The binder covers a patch of helices and loops where tryptophans, histidines and a phenylalanine sit alongside several acidic side chains. This surface belongs to the target, a ClbS/DfsB family four-helix bundle protein from Microbacterium.

The target sequence is: MSKTPRRDELIATNDRELAALNALIDSVPLEERDAAFEGSGRDRNLRDIVAHLHAWHLILQDWYVSGTAGGSPAIPAEGYSWEQLDELNEVLRQQWQDTGLEDMRALTATSHAQLQDMLLQFDDEQLFDPAGFAWTGGAPLGEFAHECAGNHYLWADGVIRAGLARAA

The starting design, an 87-residue minibinder, is: MKKLSKEELFEIAKIIAKALDKFGEFDEEDYEDFGQELYNAFTDEELIEMGKLLAKGEYDKFVEYFKEKAKTKNLSPRVKLFIAQNL

Predicted starting complex, target first:
């Protein structure tokens, strides 16, 4: 094979975008890191945004663990259908209200590493074939991983930048 | 009122896909695929209504309309996950 595996490009992208997100958060003065965003939607501060990333890492992990054990994972989550995403996301936000931003960042770094370790178990054909895993419902596991990692970090970066611009 | 061509409706679907991706997660090839999915899943009238909302600059109403109509559409798991994570 004469080119870099798509898996390895995805792993590098996920790491790069998390590092960029962390650099953005580090750029916020410590005394301002807990402040609410003016005009924010669901997520009200940096902690809520980072917790949302971690929660979706855990949801993907639950799908993977259940599917690998031969089960049928509850997608998107137990007790929730795709039509109930606003309700699910609010429950996820509420679960982390007692966790501060820096603890949330550490938890998210850990779940990020676990997601990257999952990707390393498979090759491109397994990760990017829609039929690579029966439990994904016709989407490649690699696409789910990208949406829960690198692309989700781009979303977080955008929301944070928009919130900081409104506060200025 | 003249009926829009398939090509015009597909271009509206791509505009919708780009508007949903406010922070630039997708590349141009992704917008072609996403636009094709929206074109296939939504009715002509729904695509036109979303296009009108975007043209008026009513982004919040556009997102609300999209999310409501999307609930009954046969959308890919990737798009459903995008909605869950970004909207």
């Amino acid at each position: 094979m004469s080119k870099t595996p798509r898996r390895d490009e995805l792993i590098a992208t996920n790491d790069r975008e998390l590092a960029a997100l962390n650099a953005l958060i580090d750029s916020v003065p410590l005394e301002e890191r807990d402040a609410a965003f003016e005009g924010s939607g669901r997520d009200r501060n940096l902690r809520d945004i980072v917790a949302h990333l971690h929660a979706w890492h855990l949801i993907l992990q639950d799908w993977y663990v259940s599917g690998t054990a031969g089960g049928s994972p509850a997608i998107p989550a137990e007790g929730y259908s795709w039509e109930q995403l606003d309700e699910l996301n609010e429950v996820l936000r509420q679960q982390w209200q007692d966790t501060g931003l820096e603890d949330m960042r550490a938890l998210t770094a850990t779940s990020h590493a676990q997601l990257q370790d999952m990707l390393l178990q498979f090759d491109d054909e397994q990760l990017f074939d829609p039929a690579g895993f029966a439990w994904t419902g016709g989407a490649p596991l690699g696409e789910f991983a990208h949406e829960c990692a690198g692309n989700h970090y781009l979303w977080a970066d955008g929301v944070i930048r928009a919130g900081l611009a409104r506060a200025a | 009122m003249k009926k829009l061509s398939k090509e015009e409706l597909f271009e509206i679907a791509k505009i919708i896909a780009k508007a949903l991706d406010k922070f630039g997660e997708f590349d141009e090839e992704d917008y072609e695929d996403f636009g094709q999915e929206l074109y296939n899943a939504f009715t002509d009238e729904e695509l036109i209504e979303m296009g009108k909302l975007l043209a008026k600059g009513e982004y919040d109403k556009f997102v609300e309309y999209f999310k409501e109509k999307a609930k009954t559409k046969n959308l890919s798991p990737r798009v459903k996950l995008f909605i869950a994570q970004n909207l």

The binder meets the target mainly through its fifth helix, with further contacts from helix 4 and an earlier loop. Each step makes one or two substitutions in the incumbent, the best design so far. Every structure and binding effect here is computed rather than measured.

## Step 1: K71L

What does K71L do to the strength of the complex? It is predicted to weaken it greatly. The binder's K71, on helix 4, rests against target E83, and with leucine there is no reliable bound arrangement. A positive side chain probably suits this acidic neighbour better than a purely hydrophobic one.

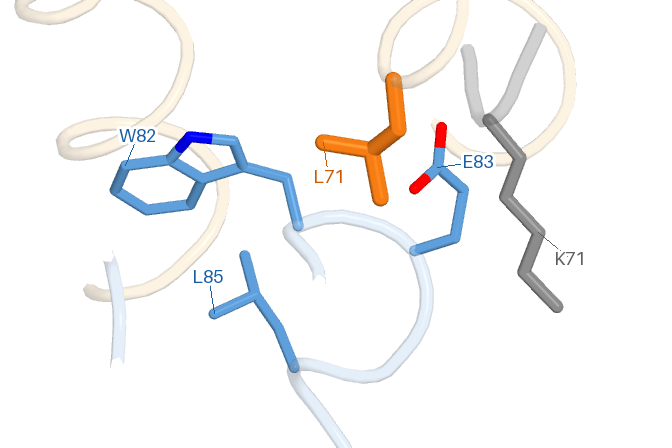
K71L, with the old side chain in gray, the new one in orange, and target W82, E83 and L85 in blue. These views use one predicted model apiece and draw its polar contacts as dashes; a bond that most other predictions lack is treated as absent in the text.

## Step 2: E25R and Q85M

How do E25R and Q85M affect binding strength? Predicted strength decreases. The binder's loop residue E25 touches target N151 and L154, close to the like charge of E147. Its Q85, on helix 5, lies against target W56, C148 and H152, with backbone hydrogen bonds to H52 and H152. Reversing the charge looks sensible on paper, but the variant cannot be placed with confidence, and neither substitution can be blamed alone.

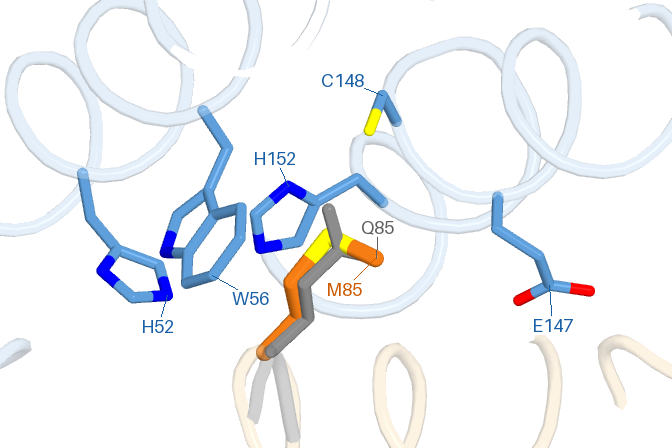
Q85M among target H52, W56, E147, C148 and H152.

## Step 3: Q85Y

In short, what is the expected effect of Q85Y? It is expected to diminish binding sharply. Glutamine's contacts give way to an uncertain placement, perhaps because a rigid tyrosine ring is too large for the space by target W56, C148 and H152.

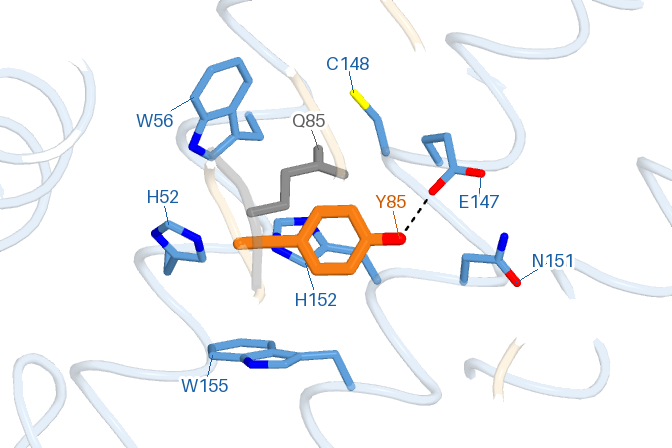
Q85Y with nearby target residues, including H52, W56, H152 and W155.

## Step 4: K71D and L81F

If only stronger binders make the budget, does K71D with L81F qualify? It doesn't; computed binding falls steeply. The binder's L81, on helix 5, nestles against target W56, F144, E147 and C148. Phenylalanine may crowd that site, while aspartate at binder position 71 may repel target E83. With no dependable model of the complex, either could be responsible.

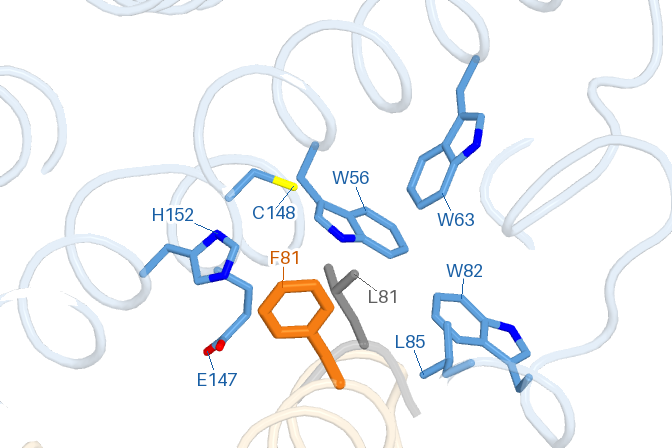
L81F beside target residues including W56, W63, W82 and C148.

## Step 5: K67H and R78N

True or false: K67H with R78N costs the binder some binding? True, binding is predicted to be lost. Binder K67 forms a salt bridge with target D86, and binder R78 forms one with target E147. The variant's contacts are uncertain, but both replacements are largely neutral, so lost charge pairing is a plausible cause.

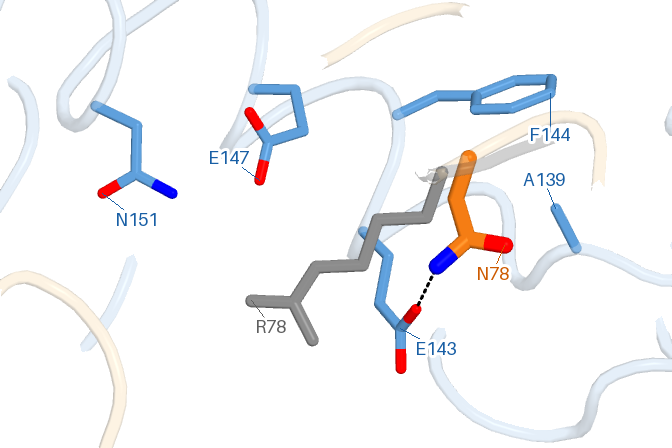
R78N near target A139, E143, F144, E147 and N151.

## Step 6: F23N

What's the call on F23N: keep, cut or indifferent? Cut; modelled binding is far worse. The binder's F23 reaches from a loop to cover target W155, G158 and V159. Small, polar asparagine is probably a poor match for that nonpolar surface, and no convincing complex emerges.

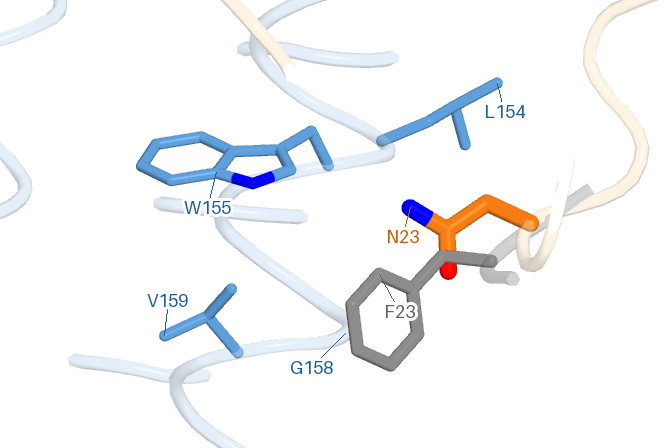
F23N opposite target L154, W155, G158 and V159.

## Step 7: P77F and K80I

What do P77F and K80I do to the complex? They weaken it in the prediction. On binder helix 5, P77 touches target A139 and F144, while K80 leans on target W82. Greasier side chains might seem natural beside these rings, yet the variant has no clear docking position, and the two effects cannot be separated.

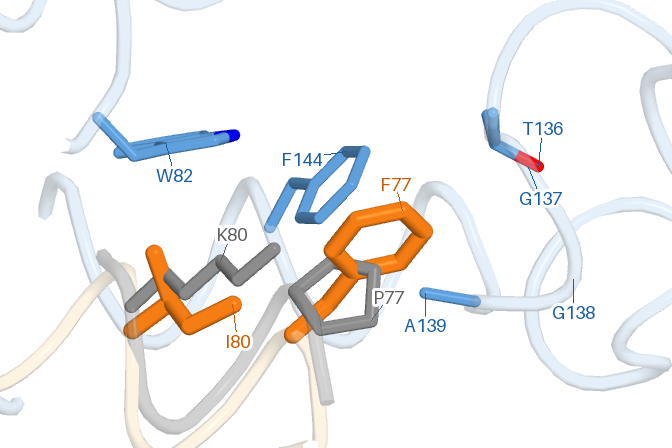
P77F and K80I with target W82, F144 and the loop from T136 to A139.

## Step 8: P77V and N86H

What is the impact of P77V with N86H? Predicted binding strength is essentially unaffected. Binder V77 keeps proline's contact with target F144 but loses A139. Binder H86 still lies against target W155 and adds a backbone hydrogen bond to it, while binder R78 picks up a salt bridge with target E143. The new contacts bring no net benefit, so the starting design remains the incumbent.

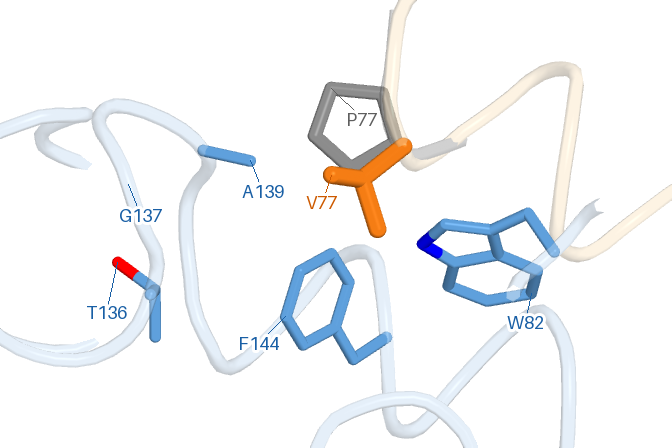
P77V near target W82, T136, G137, A139 and F144.

## Step 9: Q85L

Briefly, what should we expect from Q85L? It is expected to enhance binding greatly. Leucine keeps the backbone hydrogen bonds to target H52 and H152, which need no polar side chain. It also keeps the packing against W56, C148 and H152, and extends it to E147. A compact hydrophobic group probably fills this partly aromatic pocket better than an amide does.

Binder R78 gains the salt bridge to target E143 as well, though that appeared in step 8 without an overall gain. Q85L is carried forward in the new incumbent.

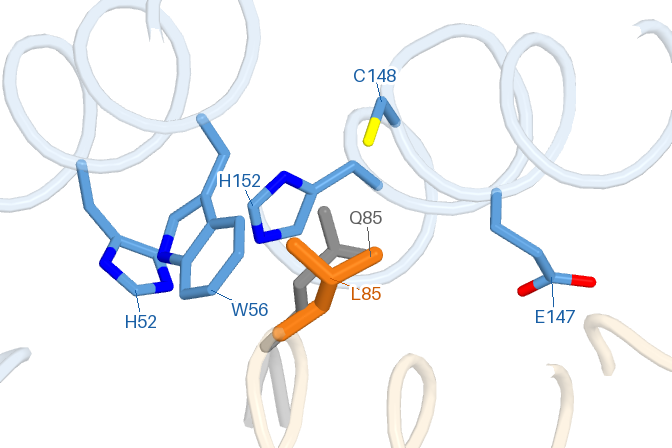
Q85L surrounded by target H52, W56, E147, C148 and H152.

## Step 10: K71Y and L85M

Does K71Y with L85M qualify as an improvement? It doesn't; predicted binding goes down a long way. The pair replaces both the lysine beside target E83 and the leucine beside target W56, leaving the binder's position unresolved. Methionine at binder position 85 has now appeared in two losing variants, though never alone.

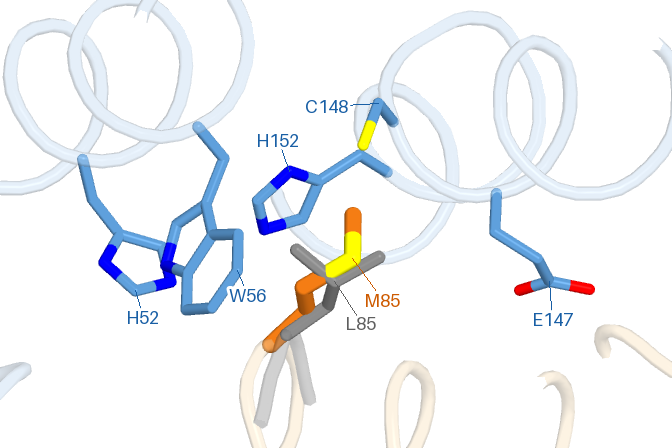
L85M in the binder, facing target H52, W56, E147, C148 and H152.

## Step 11: F82W

Is it true that F82W costs some binding? It is, according to the prediction. The binder's F82, on helix 5, has no consistent contact with the target, and tryptophan only grazes target E147. These contacts do not explain the loss.

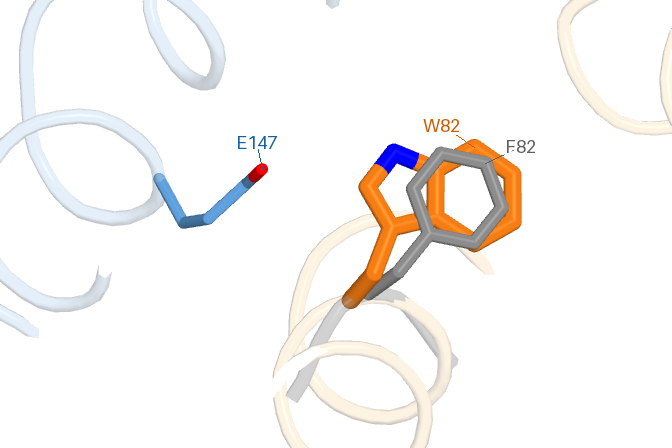
F82W next to target E147.

## Step 12: P77Q and L81I

Keep, cut or indifferent on P77Q with L81I? Cut; computed binding worsens severely. Where proline sat against target A139 and F144, glutamine merely brushes I75, W82, T136 and F144. Binder I81 retains target F144 but trades W56, E147 and C148 for W63 and W82, and binder R78 stops packing against target E143. Isoleucine branches closer to the backbone than leucine and may fit differently, although P77Q could share the blame.

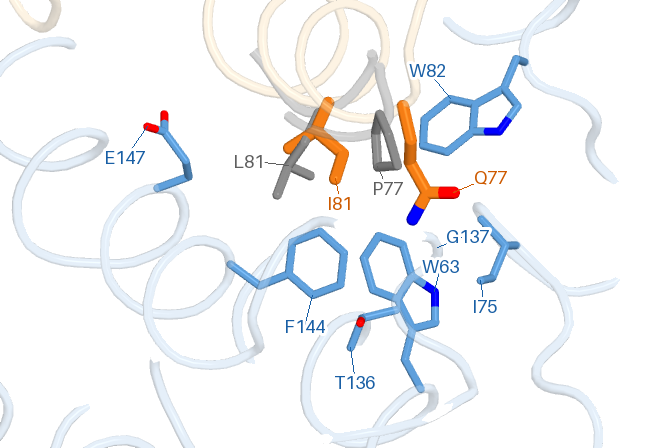
L81I and P77Q with target residues including W63, I75, W82, T136 and F144.

## Step 13: L81F and L85S

What happens to the complex with L81F and L85S? It is predicted to become much weaker. Both binder leucines press against target W56, E147 and C148. One becomes bulkier and the other small and polar, which plausibly spoils their joint fit, but the modelled arrangement is too uncertain to show how.

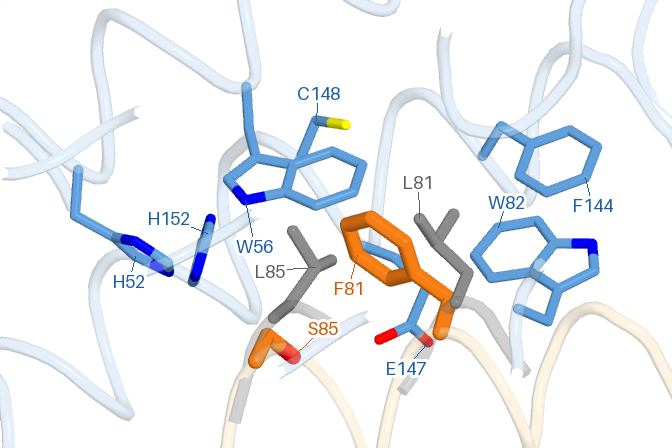
Binder substitutions L81F and L85S among target residues including W56, F144, C148 and H152.

## Step 14: F26S and K80R

How does binding strength respond to F26S and K80R? Predicted strength increases, and both substitutions join the incumbent. The binder's loop residue F26 only skimmed target E147, and serine makes no lasting contact. Binder R80 rests on target W82 as lysine did, and its flat, charged end may suit the ring better.

Other contacts shift too. Binder E25 leaves target N151 and the like charge of E147, though it now lies near another acid, target E17. Binder D21 gains a hydrogen bond to the backbone of target M1, and binder D30 meets target S2. The benefit could come from either substitution or both.

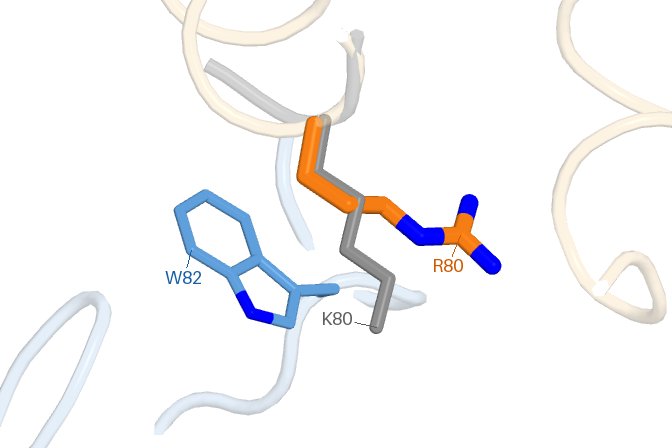
K80R alongside target W82.

## Step 15: K67L

What is the short answer on K67L? It is expected to diminish binding. The binder loses its salt bridge to target D86, and leucine finds no stable contact in exchange. Because this substitution comes alone, it supports the idea that the charge pair is useful.

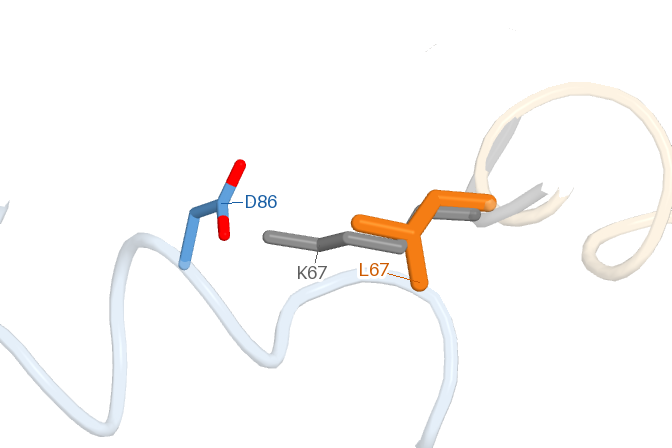
K67L opposite target D86.

## Step 16: L81R and L85I

On a budget reserved for improvements, do L81R and L85I earn a place? They don't; modelled binding drops heavily, with no trustworthy bound structure. The incumbent's L81 sits among target W56, W63, F144, E147 and C148, where burying a charge is likely to be costly despite the nearby acid. Isoleucine at binder position 85 changes the shape offered to the adjoining pocket and may contribute.

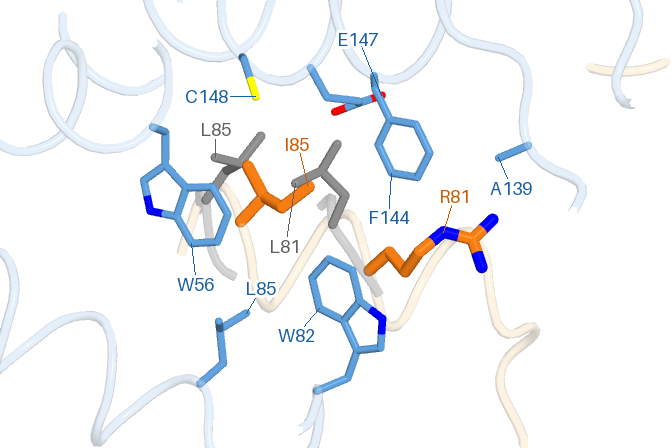
Binder substitutions L85I and L81R near target residues including W56, W82, F144 and E147.

## Step 17: L85Y

True or false: L85Y gives up some binding? True, and the predicted loss is large. Tyrosine preserves leucine's backbone hydrogen bonds to target H52 and H152 and touches the same residues. However, binder L81, a helical turn away, loses target W56, E147 and C148. The larger ring seems to hold its place at its neighbour's expense, which would also fit step 3.

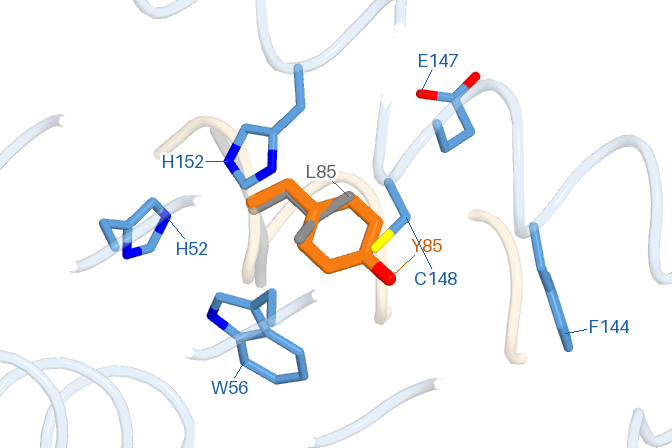
L85Y in the binder, with target H52, W56, F144, E147, C148 and H152.

## Step 18: E25Q and F34I

What's the verdict on E25Q with F34I: keep, cut or indifferent? Cut; predicted binding is much worse. Binder Q25 removes the like-charge pairing with target E17 and makes a backbone hydrogen bond to N151, but loses L154. On binder helix 2, I34 gives up phenylalanine's contact with target M1. Binder D30 also parts from target S2, and binder R78 from M1 and T4. A looser hold on the target's N-terminus may explain the result, though neither substitution is isolated.

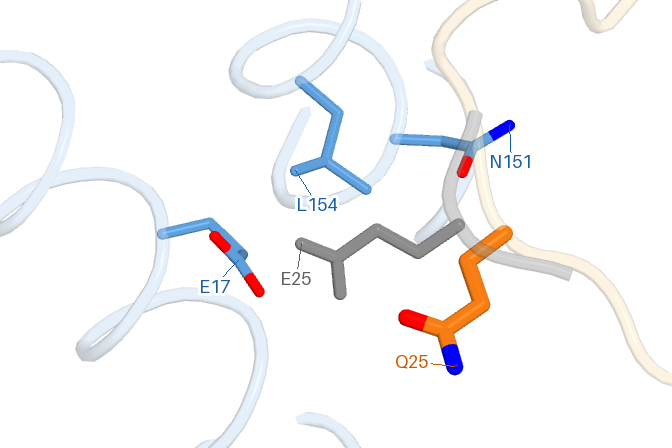
E25Q near target E17, N151 and L154.

## What this target wants

The best design overall carries F26S, K80R and Q85L. Its interface is modelled with confidence, and it is predicted to bind far better than the starting design.

Its sequence is: MKKLSKEELFEIAKIIAKALDKFGESDEEDYEDFGQELYNAFTDEELIEMGKLLAKGEYDKFVEYFKEKAKTKNLSPRVRLFIALNL

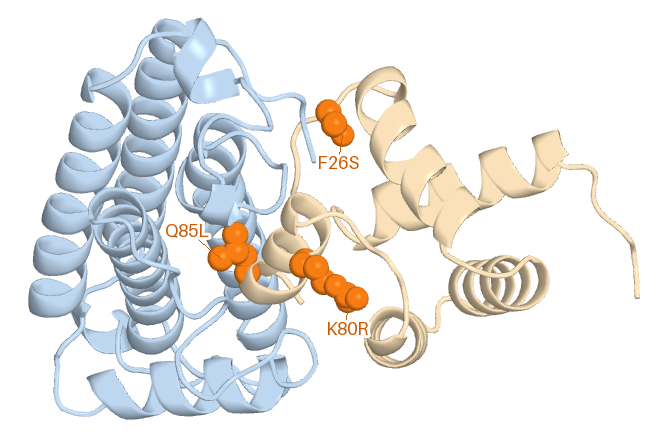
The whole final complex, with the target in pale blue, the binder in pale orange and the side chains changed by F26S, K80R and Q85L as orange spheres.

The predictions favor leucines at binder positions 81 and 85, sharing the surface around target W56, E147 and C148. Leucine at 85 is the clearest single gain, and every variant that replaces L81 fares much worse, although each carries a second substitution. They also favor phenylalanine over asparagine at binder position 23, against target W155 and V159.

Around this hydrophobic centre, the predictions favor long, positive side chains on the binder: K67 by target D86, K71 by target E83, and R78 by target E143 and E147. The two lysines are each tested alone, whereas the support for R78, and for R80 against target W82 alongside S26 in the binder's loop, comes from paired substitutions.

The modelled results argue against swapping K67 or K71 for leucine, enlarging binder position 82 to tryptophan, or putting tyrosine at binder position 85. They also suggest preserving the contacts with the target's N-terminus. For all its aromatic rings, this surface appears to reward a close hydrophobic fit more than added bulk.